User: The target is a bacterial HypC/HybG/HupF family hydrogenase formation chaperone.

Target sequence: MCLSIPSKITKIDEKNNIATVDTMGVERQASLDLIDQEVNVGDYVLIHIGFAMNKIDEKDALSSLEVYKEIIEKMEEEDRRQAILEDDACPNRG

Starting minibinder sequence: SRERVIEVIPILIMFMRKNIGVHESISRKFPGDERLLREIREEIERNMRFLTRALRFYIRKLLQ

Predicted starting complex, target first:
Amino acid sequence: MCLSIPSKITKIDEKNNIATVDTMGVERQASLDLIDQEVNVGDYVLIHIGFAMNKIDEKDALSSLEVYKEIIEKMEEEDRRQAILEDDACPNRG
Amino acid sequence: SRERVIEVIPILIMFMRKNIGVHESISRKFPGDERLLREIREEIERNMRFLTRALRFYIRKLLQ
Repeated sequence: MCLSIPSKITKIDEKNNIATVDTMGVERQASLDLIDQEVNVGDYVLIHIGFAMNKIDEKDALSSLEVYKEIIEKMEEEDRRQAILEDDACPNRG
Repeated sequence: SRERVIEVIPILIMFMRKNIGVHESISRKFPGDERLLREIREEIERNMRFLTRALRFYIRKLLQ
């Protein structure tokens, strides 16, 4: 599942126009080629297919992340129940 | 009756709106890049399936 969740910029490579971001504890890289806003280390951005798309306020980012974690947890729990009841596992992307 | 469910549903809708807006943004910047546009469309469709399922789950809880 690849929702556009807020990711925190931890490093910027200005030469290659690439940001290193932290997405819920996972480090990733994203191109800055499509974002129209100035970004700095510590900013939160939304990422799609390896591109940073939008800058988002820290408070909005933190609130969204909290809700996102809850949604993921609830849906994973629901998926586990459904898999047991239907005797059918969904092994894709585990 | 659950305050958290009432709080979550608007945020789910916000995620859905932001997800749809990405395709339009990329289409305007790279109108001829069919490969990129296809990849973005596929990501949006997967995300929408998940968000729709989550929305259904929370609406069911709200109506309980």

Reply: All structures and binding effects discussed here are computed predictions rather than measurements.

User: What does the binder substitution I26L do?

Reply: It is predicted to be neutral, so the starting design remains the reference, the best design so far. Ile26, in the binder's first helix, rests against target Met53. Leucine is similarly hydrophobic, but the variant cannot be placed reliably on the target, so its contacts are unknown.

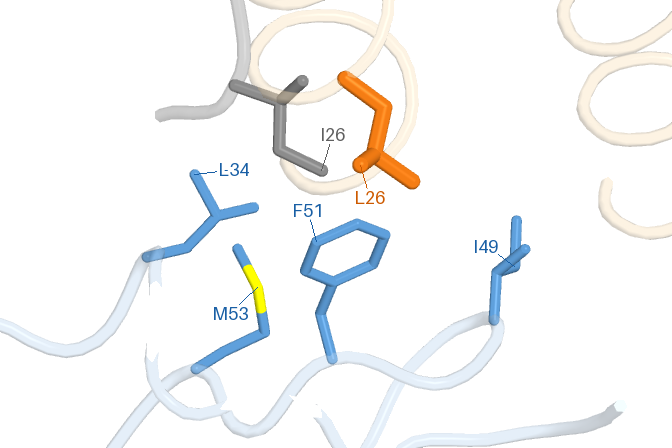
I26L near target Leu34, Ile49, Phe51 and Met53, with the old side chain gray, the new one orange and target residues blue. Dashes in these pictures mark polar contacts in a single prediction; the text counts only contacts that most of the models share.

User: What about R4E, I26F and F57A together?

Reply: This variant ranks worse and is dropped. In the reference, binder Arg4 forms a salt bridge with target Glu70, and binder Phe57 lies against target Lys74 and Met75. Reversing the charge, removing that ring or enlarging residue 26 could each hurt, but their effects are not separated and the new pose is uncertain.

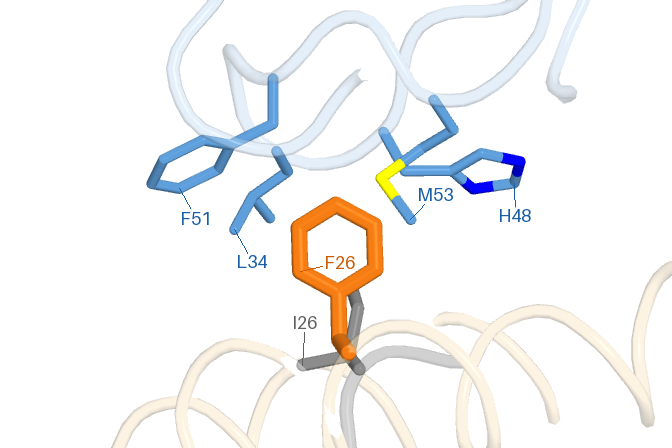
I26F, overlaid on the reference pose, with target Leu34, His48, Phe51 and Met53.

User: And F15N, I40L and N47R?

Reply: Predicted affinity is lower, so the reference stands. Binder Phe15 originally meets target Ser64 and Tyr68, binder Ile40 touches target Ile49, and binder Asn47 hydrogen-bonds to the backbone of target Leu3. Losing aromatic packing or that bond might be responsible, though there is no dependable pose to check.

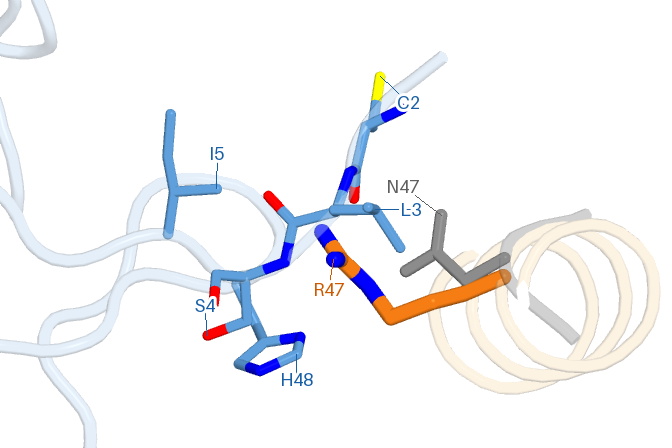
N47R, overlaid on the reference pose, with target Cys2, Leu3, Ser4, Ile5 and His48.

User: How does R4Y fare?

Reply: It is predicted to diminish binding and is not kept. Tyrosine's placement is unclear, but like glutamate it removes the positive charge facing target Glu70, which suggests that this first-helix salt bridge matters.

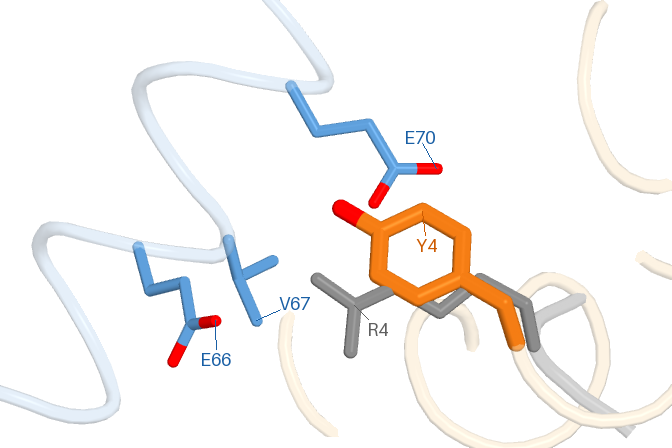
R4Y, overlaid on the reference pose, with target Glu66, Val67 and Glu70.

User: What happens with F57K?

Reply: It ranks worse, so Phe57 stays in the binder's second helix. The ring covers target Lys74 and Met75, whereas lysine would offer less hydrophobic surface and bring a like charge near Lys74. This is an inference, since the variant's pose is unresolved.

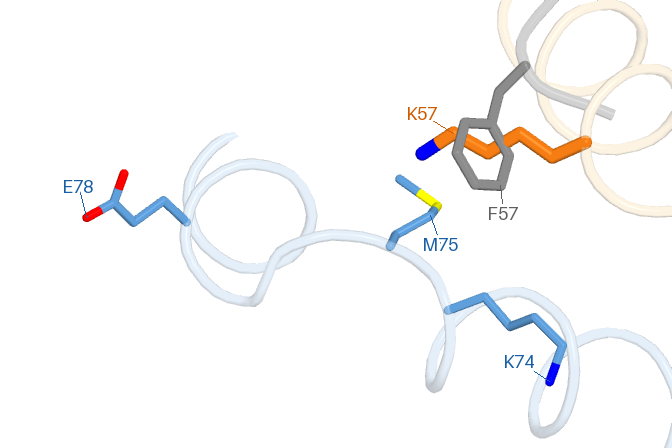
F57K with target Lys74, Met75 and Glu78.

User: And V8Y?

Reply: The substitution is predicted to be deleterious and is set aside. Binder Val8, in the first helix, sits against Val67 and Ile71 on a target helix. Tyrosine may be too bulky there, although no reliable pose shows this.

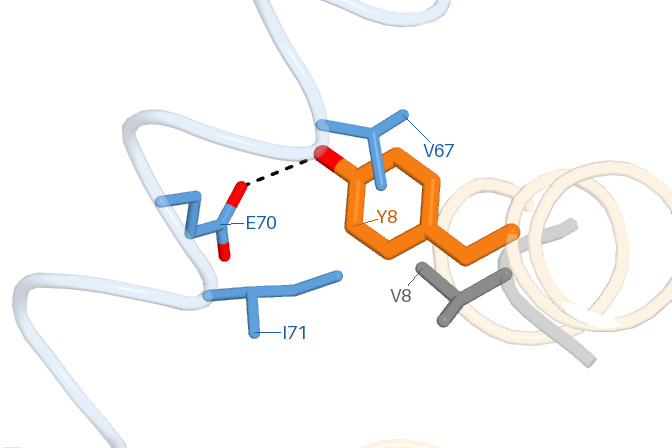
V8Y with target Val67, Glu70 and Ile71.

User: What does I40S do?

Reply: It brings a large predicted gain and becomes the reference. In the binder's second helix, Ile40 leans on target Ile49, while Ser40 instead touches target His48 and hydrogen-bonds to it. A small hydroxyl-bearing side chain plausibly suits that polar ring better.

Elsewhere, binder Phe15 gains target Val67 and Ile71, and binder Val22 reaches target Met53. Binder Val8 loses target Val67, and binder Glu43 gives up its hydrogen bond to the backbone of target Ile49.

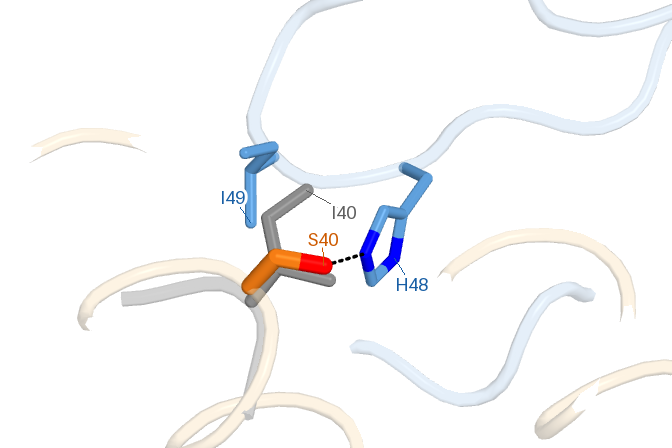
I40S with target His48 and Ile49.

User: What about F30V on that reference?

Reply: It is predicted to boost binding and is carried forward with Ser40. Both side chains touch target Leu34 from the binder's loop, so the benefit may come from neighbors settling around the smaller valine. Binder Lys29 gains a salt bridge to target Asp36 and contact with Met53, and binder Leu36 meets target Phe51, although binder Val22 leaves Met53.

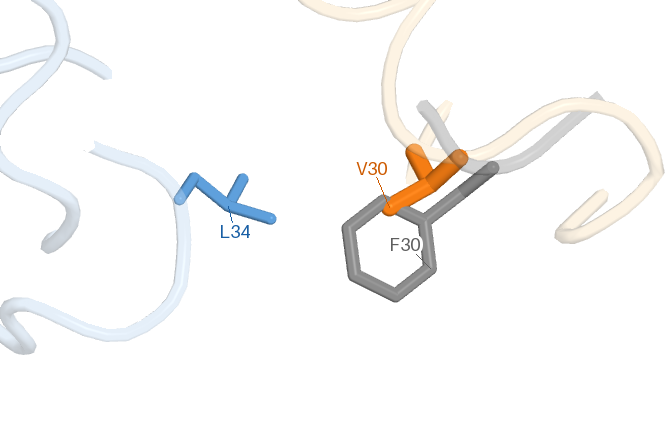
F30V with target Leu34.

User: How does I26L behave in this background?

Reply: Predicted affinity is about the same, and the reference is unchanged. Binder Ile26 now nestles among target Leu34, His48, Ile49 and Met53, while leucine retains only Met53. The contacts do not explain why that carries no apparent cost.

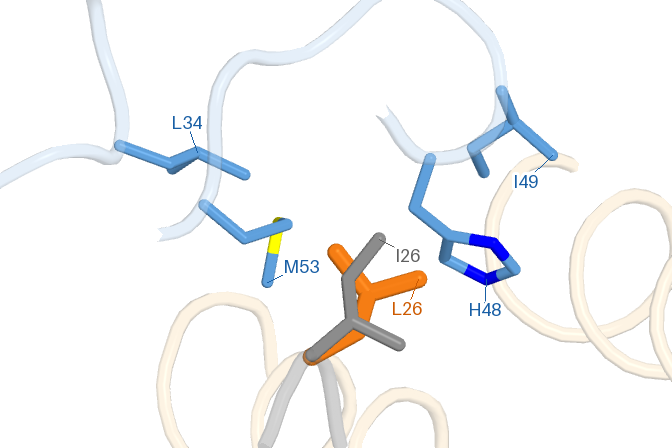
I26L with target Leu34, His48, Ile49 and Met53.

User: And L12F?

Reply: It ranks far worse and is discarded. Residue 12 in the binder's first helix still touches target Ile71, but binder Val8 and Phe15 both lose Ile71, and binder Arg4 no longer packs against target Glu70. The larger ring seems to crowd its neighbors off the target helix. New contacts, including a salt bridge from binder Arg53 to target Glu86, apparently cannot compensate.

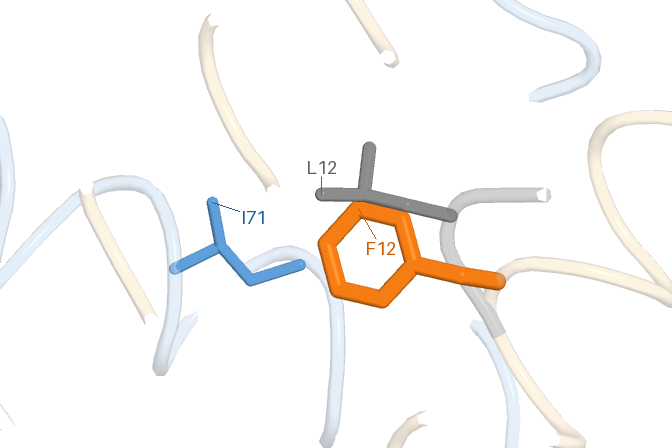
L12F with target Ile71.

User: What do F15N, R53H and Y58M do together?

Reply: They give a predicted loss, and none is kept. Binder Phe15 spans target Ser64, Val67, Tyr68 and Ile71, whereas asparagine holds only Tyr68, adding a hydrogen bond. Binder His53 lacks arginine's salt bridge to target Asp79 and only grazes Met75. Binder Met58 preserves tyrosine's contact with target Ile71. Reduced packing and the missing charge pair are both plausible causes.

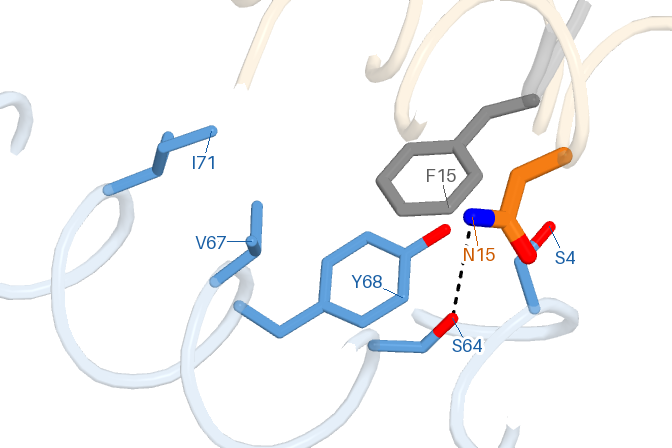
F15N with target Ser4, Ser64, Val67, Tyr68 and Ile71.

User: How about I44F?

Reply: Predicted affinity is lower, so the reference holds. Ile44, in the binder's second helix, rests on target His48, which phenylalanine hardly reaches despite its size. Binder Lys29 also loses target Met53. Other contacts form, including binder Lys18 with target Leu46, so a poorer fit at His48 is only a tentative explanation.

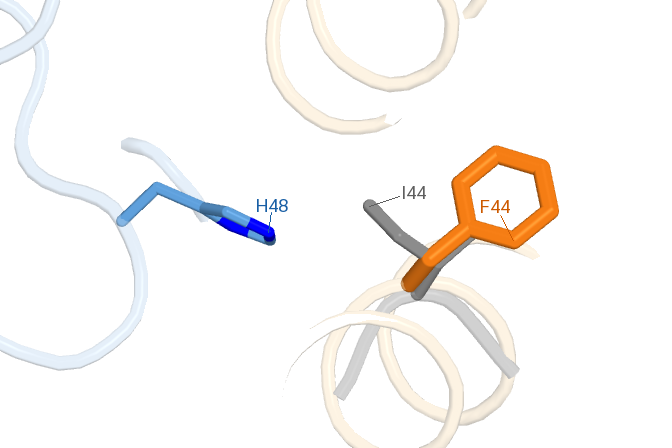
I44F with target His48.

User: And F15M, V22T and I26F?

Reply: This combination ranks worse and is not adopted. Binder Met15 only brushes target Leu3, Val67 and Tyr68, giving up phenylalanine's broad packing, and binder Val8 loses target Ile71. Binder Thr22 keeps valine's contact with target His48, while binder Phe26 adds target Phe51. Every variant replacing Phe15 ranks worse, which hints that its ring matters, but none changes it alone.

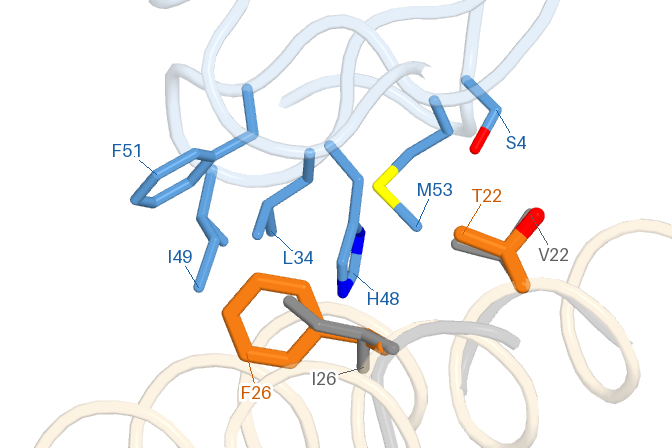
I26F and V22T with target Ser4, Leu34, His48, Ile49, Phe51 and Met53.

User: What does V30W do?

Reply: It is predicted to diminish binding, so valine stays. Tryptophan keeps target Leu34 and adds Phe51, but binder Ile26 and Lys29 lose target Met53, and Lys29 loses its hydrogen bond to the Leu34 backbone. Bulk in this loop appears to disturb the neighboring contacts.

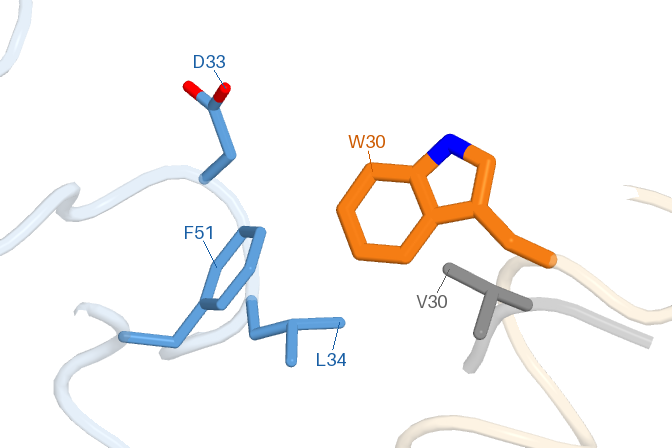
V30W with target Asp33, Leu34 and Phe51.

User: And V30A?

Reply: This is also a predicted loss, leaving the reference in place. Alanine makes no lasting target contact and is probably too short to reach target Leu34. Among the residues tried here, valine seems to balance reach against crowding best.

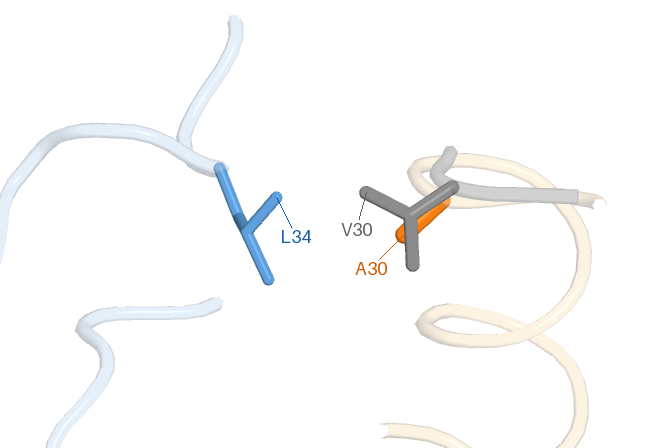
V30A with target Leu34.

User: What about K18N, I26L and I44F together?

Reply: The combination is predicted to be beneficial and becomes the reference. In the binder's first helix, Lys18 only skims target Ser4, whereas Asn18 lies against target Leu46. Binder Leu26 here retains target Leu34, His48, Ile49 and Met53, while binder Phe44 again makes scant contact with His48.

Binder Val8 and Val22 regain target Val67 and Met53, respectively, while binder Phe15, Lys29 and Ser40 lose their respective packing against target Val67, Met53 and His48. Since I26L alone is neutral and I44F alone ranks worse, K18N may contribute, but it is never tried alone and the substitutions may depend on one another.

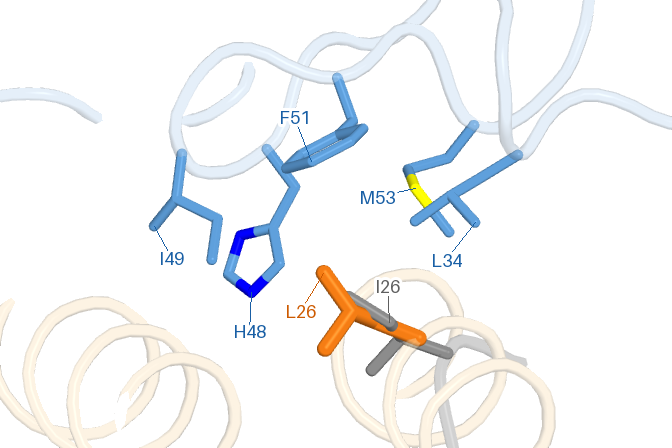
I26L with target Leu34, His48, Ile49, Phe51 and Met53.

User: Which design ranks best overall?

Reply: The one carrying K18N, I26L, F30V, I40S and I44F. It ranks far better than the start, and its interface is predicted with confidence.

Final sequence: SRERVIEVIPILIMFMRNNIGVHESLSRKVPGDERLLRESREEFERNMRFLTRALRFYIRKLLQ

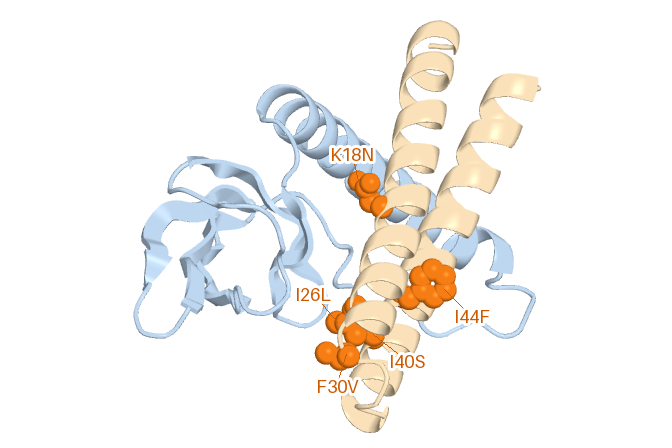
The final complex, with the target pale blue, the binder pale orange and side chains that differ from the start as orange spheres.

User: What does this target want from a binder?

Reply: The predictions favor hydrophobic cover over target Val67, Tyr68, Ile71 and Met75, supplied by aliphatic side chains at binder positions 8 and 12 and aromatic ones at 15, 50, 57 and 58. Flanking salt bridges join binder Arg4 to target Glu70 and binder Arg53 to target Asp79. Binder Asn47 hydrogen-bonds to the target's N-terminal backbone.

Around target Leu34, His48 and Met53, they favor isoleucine or leucine at binder position 26, valine at 30, and especially a small hydrogen-bonding serine at 40. The best design also pairs binder Lys29 with target Asp36 and sets binder Asn18 against target Leu46.

They disfavor large rings at binder positions 8, 12 and 30, alanine at 30, lysine at 57 and loss of the positive charge at 4. Replacing binder Phe15 also looks unfavorable, though that evidence comes only from combined substitutions.